# Design review of a minibinder against an RNase H family protein

The target is an RNase H family protein from Lactobacillaceae, possibly a single domain of it.

Target sequence: MIKLYTDAGINTNQNIAAISYYIDDNENQYEHSENVKSESNHYLEFLALKKALEYLKDKHSNDILLIFTDSKILYDSINKNYAKSFQNILDEIMALLKDYPDYFIKEIRDKQNNHAHMLVHKQIYSKYK

Starting binder sequence: VVDLDDPDALVAYLERNGFSDEIVRRFAALVSVLEYFPGDPGEAEAVRRRIRRVFRRIVRARQ

Predicted complex (target, then binder):
Amino acid sequence: MIKLYTDAGINTNQNIAAISYYIDDNENQYEHSENVKSESNHYLEFLALKKALEYLKDKHSNDILLIFTDSKILYDSINKNYAKSFQNILDEIMALLKDYPDYFIKEIRDKQNNHAHMLVHKQIYSKYK
Amino acid sequence: VVDLDDPDALVAYLERNGFSDEIVRRFAALVSVLEYFPGDPGEAEAVRRRIRRVFRRIVRARQ
Repeated sequence: MIKLYTDAGINTNQNIAAISYYIDDNENQYEHSENVKSESNHYLEFLALKKALEYLKDKHSNDILLIFTDSKILYDSINKNYAKSFQNILDEIMALLKDYPDYFIKEIRDKQNNHAHMLVHKQIYSKYK
Repeated sequence: VVDLDDPDALVAYLERNGFSDEIVRRFAALVSVLEYFPGDPGEAEAVRRRIRRVFRRIVRARQ
């Protein structure tokens, strides 16, 4: 089973955006953060998941994937396979999810997403310097 | 004869009926997903429905 936590954030005053993901596959933990082009907060949540799934490609196919997000829009869009303004990136995500016959997404509170949140926060502030 | 509403009974059924260790282990991992949906009956039921669907597919594929 793969547990995947994603987050994104933007400092609008400095126009600095970042995404993060944290992966726990019961044996190892992987974490990543990077600065990205400033976009809407909602789009960046999709981007964080897409980049995490791109990292996982060819590493953990056929495993059970459990995705945790604090983005209600991302959660709703994946469950419906519909995103009014974000359909193009959602289609890319859904194509990546085809490698996981058993995937689940859970909406969590940002307090429960602390590890991915702190990675984003640290990434934004490192750029600020 | 197995209780489809008892996920642990479904795992035991696969073990008792000689399904491979890989199949049993992966199905048991799927059952464990319920641990992450304790507070939302709608989400938990969606997970249980998926568990039942996968179980039926495993059993049918042997025939």

All structures here were computed, and each effect on binding reflects a model's assessment of the interface rather than a measurement.

Round 1. The mutation E15R reversed a charge in the binder's first helix, where the glutamate had no lasting contact with the target. It was predicted to be tolerated, with binding about unchanged, and the starting design remained the running best. The arginine also stayed clear of the target, which probably explains why the charge mattered so little.

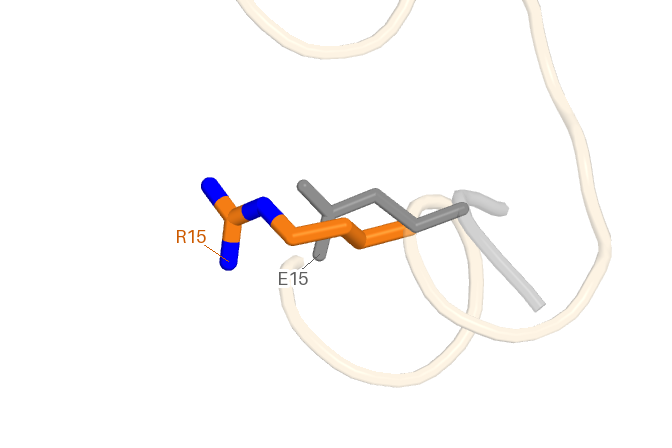
Binder mutation E15R, with no target residue near enough to draw; close-ups show old side chains in gray, new ones in orange and target residues in blue. Throughout, dashed lines are the polar contacts of just the one model drawn; the discussion ignores those that don't recur across predictions.

Round 2. R26Y replaced an arginine in binder helix 2 that formed a salt bridge with target D102 and a hydrogen bond to the backbone of target N62. Predicted binding was stronger, and the variant became the running best. The tyrosine lay against target D63 and I64 and hydrogen-bonded to D102, while binder R50 lost its hydrogen bond to the target P101 backbone. The likely advantage was a ring that could cover nonpolar I64 while its hydroxyl still reached the aspartate.

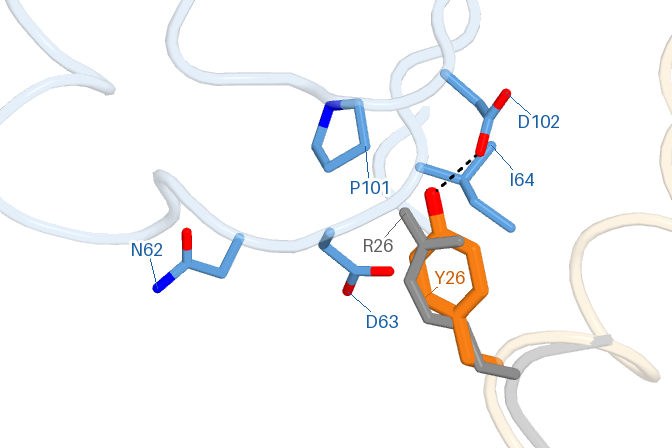
Binder mutation R26Y with target N62, D63, I64, P101 and D102.

Round 3. In the binder loop between helices 2 and 3, F37Q changed a phenylalanine that rested on target L66 and K106. The calculation strongly disfavored it, and it was dropped. The model could no longer place the binder reliably. A flexible, polar glutamine is presumably a poor substitute for a ring covering a leucine and the hydrocarbon stem of a lysine.

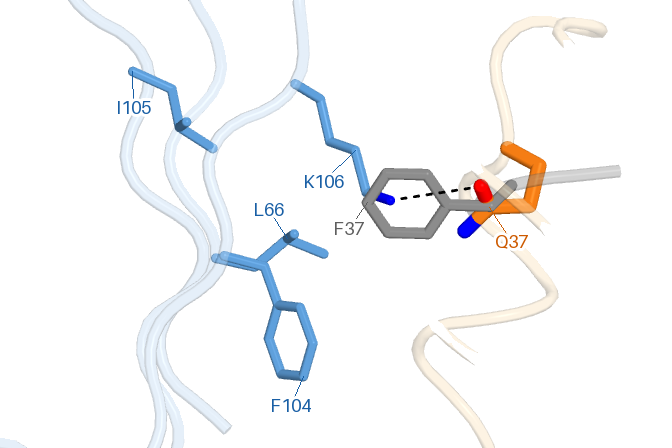
Binder mutation F37Q with target L66, F104, I105 and K106.

Round 4. E43D shortened an acidic side chain in binder helix 3 that hydrogen-bonded to target Y75 and made a salt bridge with target K106. Predicted binding hardly moved, and the running best stood. The aspartate kept the bond to Y75 but lost the salt bridge, and binder R50 settled against target D102. This suggests that the ion pair with K106 was dispensable.

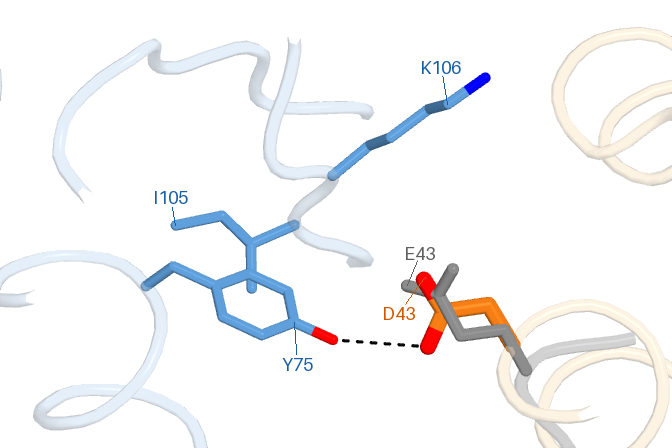
Binder mutation E43D with target Y75, I105 and K106.

Round 5. Y26L put leucine in place of the binder tyrosine that contacted target D63 and I64 and hydrogen-bonded to D102. The variant was predicted to bind worse, so tyrosine stayed. Leucine sat against target N62 and D63, missing both I64 and D102. Binder R25 gained a salt bridge with target D63, and binder R50 a hydrogen bond to the target Y103 backbone, but these apparently did not compensate. Nonpolar character alone seemed insufficient at position 26.

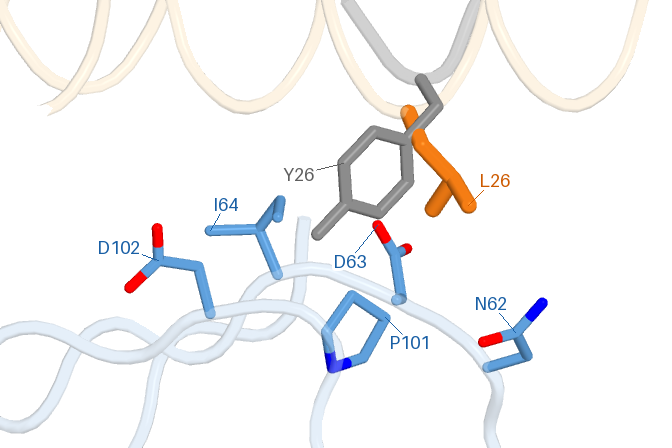
Binder mutation Y26L with target N62, D63, I64, P101 and D102.

Round 6. The mutations V33L, Y36R, F37V and V54D were made together. Binder V33 touched target F104, F37 touched L66 and K106, and V54 grazed D102. Binder Y36 lay across target M1, K3, L66 and F68, hydrogen-bonding to K3 and, through the backbone, to K106. The set was predicted to be highly damaging and was discarded. No dependable pose emerged. Removing both loop-end aromatic rings and placing an arginine near target K3 are plausible causes, though the mutations cannot be judged separately.

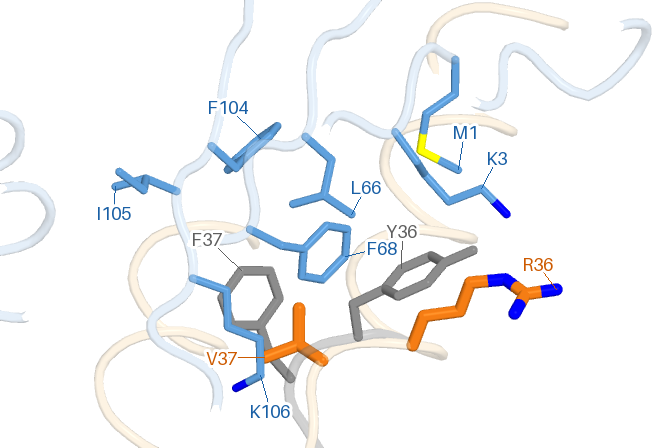
Binder mutations Y36R and F37V, laid onto the earlier design's pose, with target M1, K3, L66, F68 and K106.

Round 7. L30D, V33W, E43F and R50N altered binder helices 2 and 3. L30 had contacted target I64, D102 and F104, V33 had touched F104, E43 had bonded to Y75 and K106, and R50 had paired with D102 while leaning on F104. Predicted binding was far weaker, and the running best was unchanged. The binder's placement became uncertain. An aspartate facing nonpolar residues and acidic D102 may have been costly, as may a tryptophan in a valine's space, but neither was tested alone.

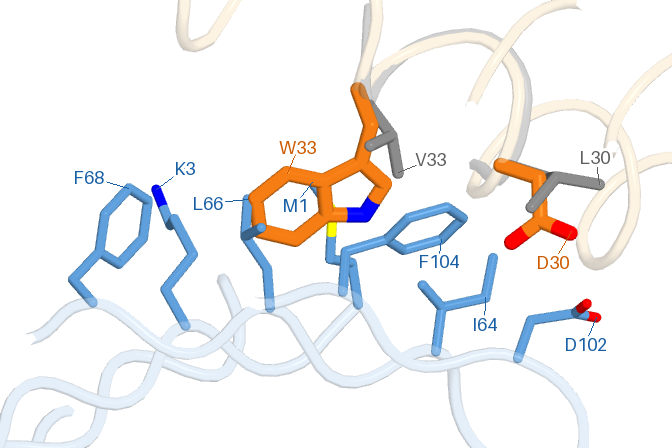
Binder mutations V33W and L30D, laid onto the earlier design's pose, with target I64, L66, D102 and F104.

Round 8. V1M, A29T, E43D and A46K came as a group. Binder V1, at the chain's start, and A46, in helix 3, had no regular target partner. A29, in helix 2, only brushed target M1 and I64, and E43 bonded to Y75 and K106. The calculation favored the group, which gave a new running best. Threonine 29 made fuller contact with target M1 and I64, aspartate 43 both touched and hydrogen-bonded to Y75, and lysine 46 just reached Y75 and N79. Binder R50 moved against D102, and the new methionine stayed off the target. Since E43D alone had been neutral, the gain may have involved the added contact at 29 or 46, though neither was isolated.

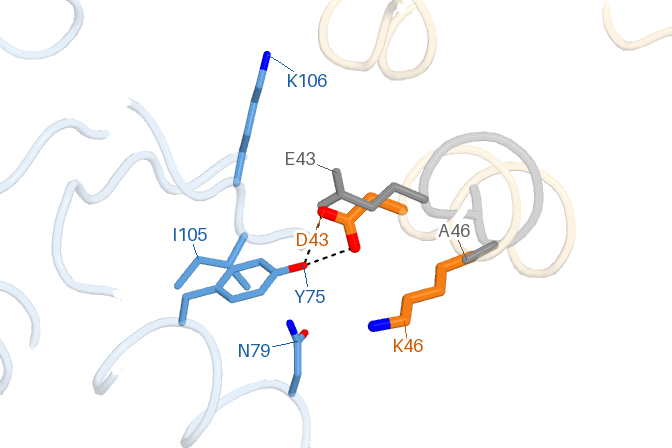
Binder mutations E43D and A46K with target Y75, N79, I105 and K106.

Round 9. F37H exchanged the binder's loop phenylalanine, still seated on target L66 and K106, for histidine. The variant was predicted to bind much worse and was set aside. Histidine held on to K106 but lost L66, and binder Y36 lost its hydrogen bond to target K3. Together with the glutamine result, this suggested that position 37 needed a nonpolar surface against L66, which a smaller, polar ring did not supply.

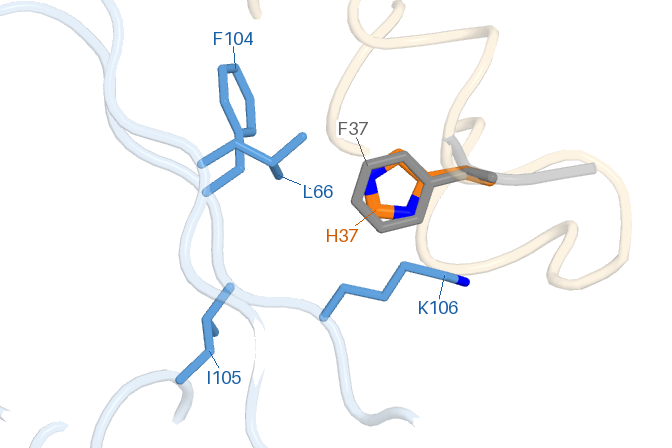
Binder mutation F37H with target L66, F104, I105 and K106.

Round 10. E15R and D21E, at binder positions away from the target, were combined with R50A, which removed a helix 3 arginine that touched target D102 and F104 and formed a salt bridge with D102. The combination was predicted to be advantageous and became the running best. Alanine kept only the F104 contact, and positions 15 and 21 still made none. Binder K46 gained a hydrogen bond to target N79, while Y36 lost its bond to K3. The salt bridge was evidently expendable here. A small residue may have let the helix sit more comfortably over F104, but R50A was never tried by itself.

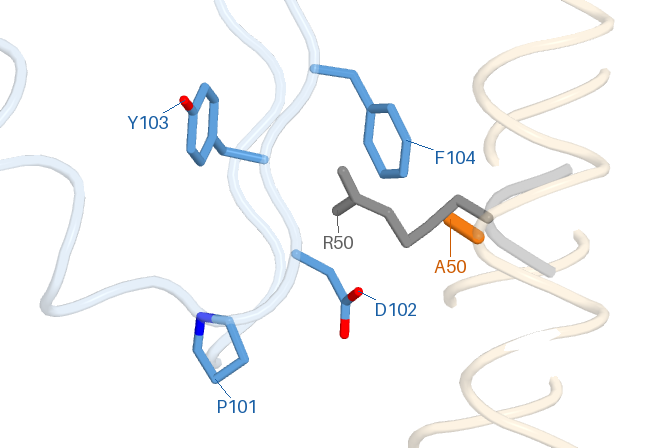
Binder mutation R50A with target P101, D102, Y103 and F104.

Round 11. L10M changed a leucine in binder helix 1 that did not engage the target. The calculation was essentially indifferent to it, and it was not kept. Methionine made no contact either, as might be expected for a similar nonpolar residue away from the interface. The hydrogen bond from binder Y36 to target K3 returned without a clear benefit, so it was probably a minor contributor.

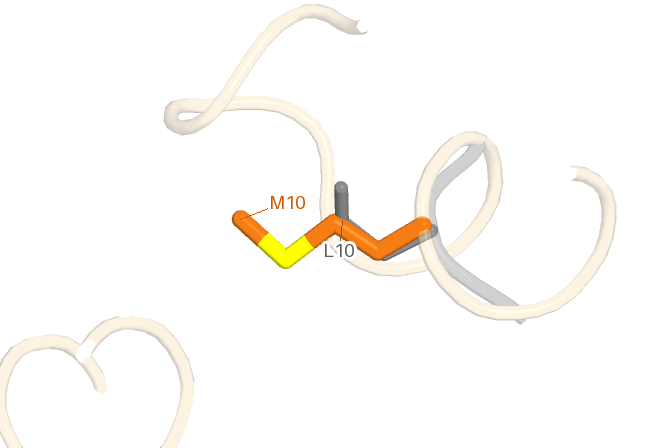
Binder mutation L10M, with no target residue near enough to draw.

Round 12. The next variant carried S32M, F37H, D43S and K46Q. Binder S32, in helix 2, had skimmed target M1, and F37 had covered L66, I105 and K106. D43 and K46 had hydrogen-bonded to target Y75 and N79, respectively. Predicted binding fell sharply, and the variant was rejected. The model found no convincing arrangement for the complex. F37H had been very damaging alone and could account for this, leaving the other mutations hard to assess.

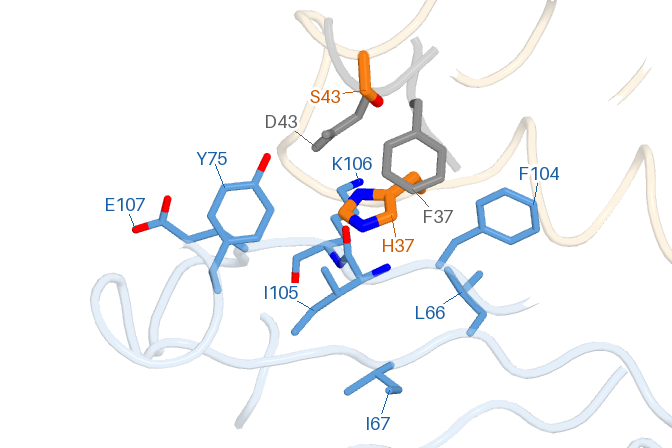
Binder mutations F37H and D43S, laid onto the earlier design's pose, with target L66, Y75, I105 and K106.

Round 13. Y26R restored the binder's original arginine in place of the tyrosine that touched target I64 and hydrogen-bonded to D102. The calculation disfavored the reversal, and tyrosine was retained. Arginine made only glancing contact with target D63 and I64 and did not recover its earlier salt bridge. With the leucine result, this supported the idea that tyrosine suited the site by combining nonpolar contact with a hydrogen bond.

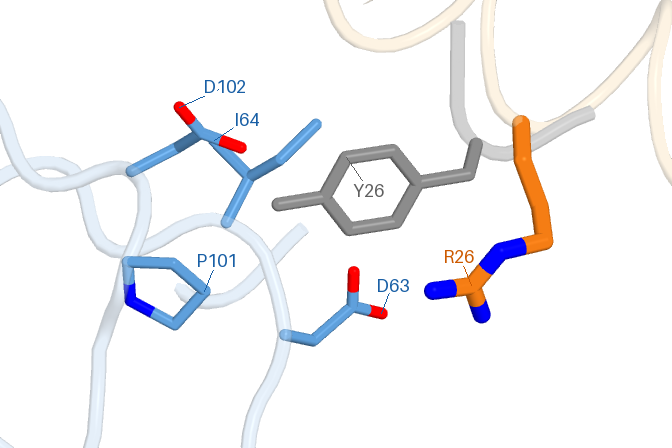
Binder mutation Y26R with target D63, I64, P101 and D102.

Round 14. L30K, F37N, D43Y and A50M were introduced at once. Binder L30 had sat against target I64, D102 and F104, F37 against L66, I105 and K106, D43 against Y75, and A50 against F104. The variant was predicted to bind far worse and went no further. Its pose could not be established with confidence. Asparagine at 37 fit the pattern of unfavorable polar replacements there, and lysine at 30 may have brought a charge into a largely nonpolar patch, but their separate effects are unknown.

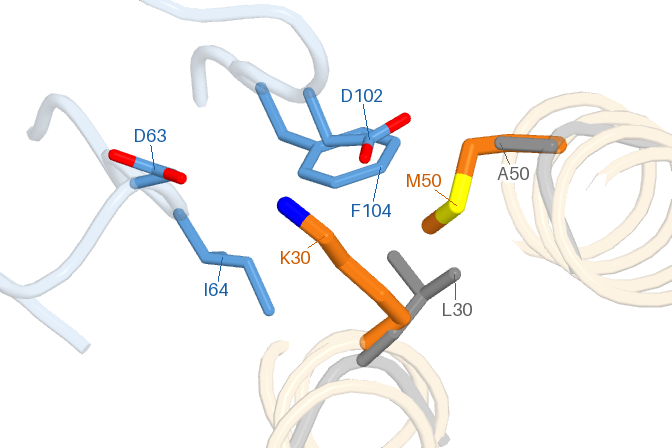
Binder mutations L30K and A50M, laid onto the earlier design's pose, with target D63, I64, D102 and F104.

Round 15. Y26V, T29W and Y36V all fell along binder helix 2. Y26 had engaged target I64 and D102, T29 had touched M1 and I64, and Y36 had spanned M1, K3, L66 and F68, with a backbone hydrogen bond to K106. The calculation heavily disfavored the set, so the running best held. There was no trustworthy pose from which to read contacts. Shrinking both tyrosines probably removed useful surface, and tryptophan may have been too bulky at 29.

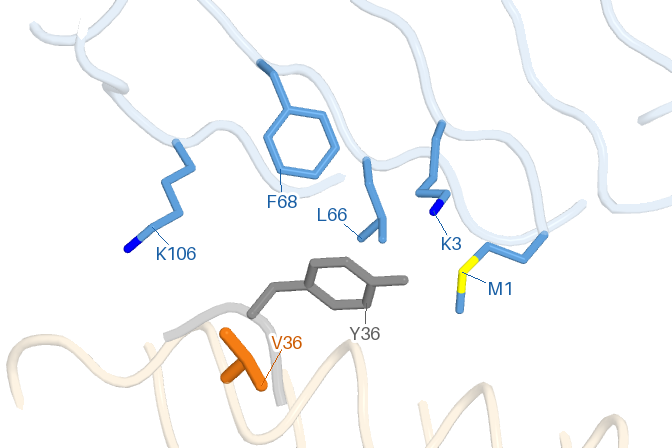
Binder mutation Y36V with target M1, K3, L66, F68 and K106.

Round 16. I23T and E35P changed binder helix 2 residues that had no persistent target contact, and D40E lengthened a loop residue that lightly touched target Y75. Together they were predicted to be severely damaging and were not adopted. The binder shifted on the target. Its Y26 left I64 and D102 for a hydrogen bond to the M1 backbone, T29 lost M1, and L34 moved onto I64 and F104. Glutamate 40 merely grazed Y75 and N79, and residues 23 and 35 still made no contact, so the mutated residues' own contacts did not explain the result. Proline may have distorted the helix just ahead of binder Y36 and F37.

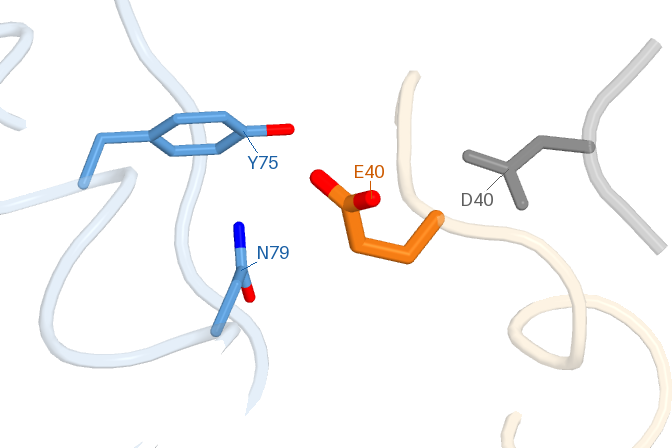
Binder mutation D40E, with the old binder laid onto the new pose, beside target Y75 and N79.

Round 17. Y36Q, A50E and R53K were tried jointly. Binder Y36 had covered target M1, K3, L66 and F68, A50 had touched F104, and R53, in helix 3, had been in marginal contact with D102. Predicted binding was much weaker, and the mutations were abandoned. The model could not settle on a binding mode. Losing the ring at 36 and putting a negative charge near target F104 and D102 are both reasonable suspects.

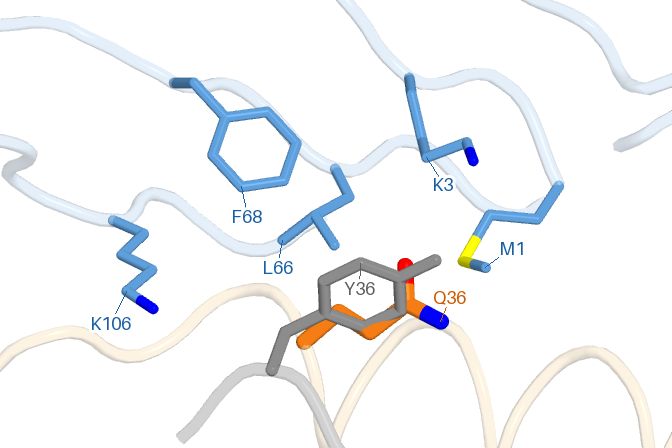
Binder mutation Y36Q, laid onto the earlier design's pose, with target M1, K3, L66, F68 and K106.

Round 18. Y36V, F37Y and A50N changed the binder tyrosine over target M1, K3, L66 and F68, the phenylalanine over L66, I105 and K106, and the alanine beside F104. The variant was predicted to bind considerably worse, leaving the running best in place. Valine 36 touched L66, F68 and K106 and kept the backbone hydrogen bond, but no longer reached M1 or K3. Tyrosine 37 kept K106 and hydrogen-bonded to the I105 backbone, but lost L66. Asparagine 50 stayed on F104 and hydrogen-bonded to D102. The new polar bonds apparently could not offset the lost packing, although no single mutation can be blamed.

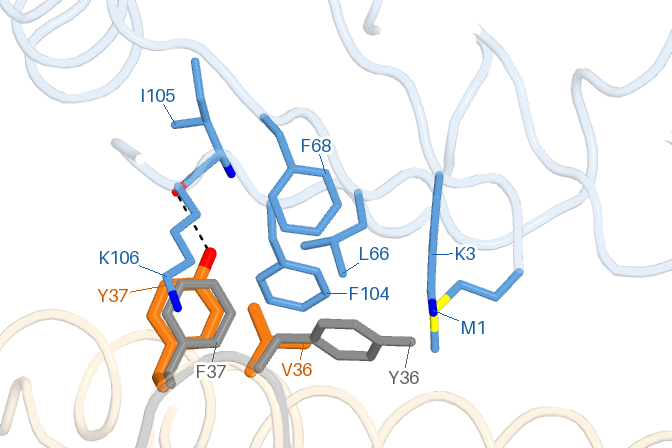
Binder mutations Y36V and F37Y with target M1, K3, L66, F68, I105 and K106.

The best design overall came from round 10 and carried V1M, E15R, D21E, R26Y, A29T, E43D, A46K and R50A. Its interface was modelled with confidence, and it was predicted to bind far better than the starting design.

Final binder sequence: MVDLDDPDALVAYLRRNGFSEEIVRYFATLVSVLEYFPGDPGDAEKVRRAIRRVFRRIVRARQ

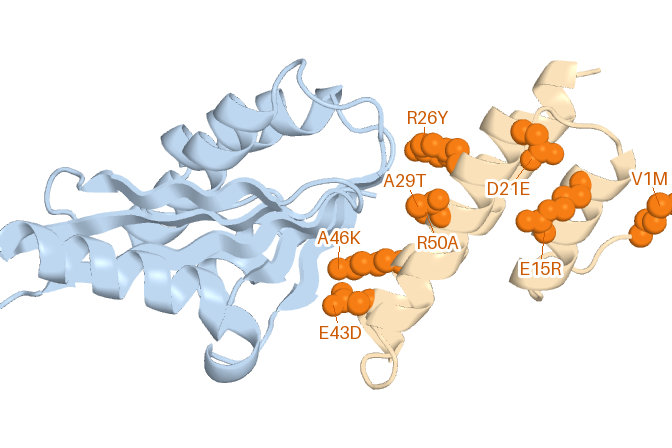
The whole final complex, with the target in pale blue, the binder in pale orange and the side chains that differ from the start as orange spheres.

For this target, the predictions favor a binder that covers the nonpolar strand residues I64, L66, F68 and F104. The clearest preferences were phenylalanine at binder position 37, against target L66, I105 and K106, and tyrosine at 26, touching I64 and hydrogen-bonding to D102. Binder Y36 also appeared important, as every variant lacking it fared much worse, though it was never changed alone.

Around these rings, the favored design placed compact nonpolar residues, L30, V33, V47 and A50, over target F104, and T29 against target M1 and I64. At the polar edge, binder position 43 accepted aspartate or glutamate as a partner for target Y75, and binder K46 reached target N79. The salt bridges to target D102 and K106 could be given up.

The predictions argue against polar replacements at binder position 37 and against leucine or arginine at 26. On the weaker evidence of combined mutations, they also discourage charges at 30, tryptophan at 29 or 33, replacing Y36, and proline late in helix 2.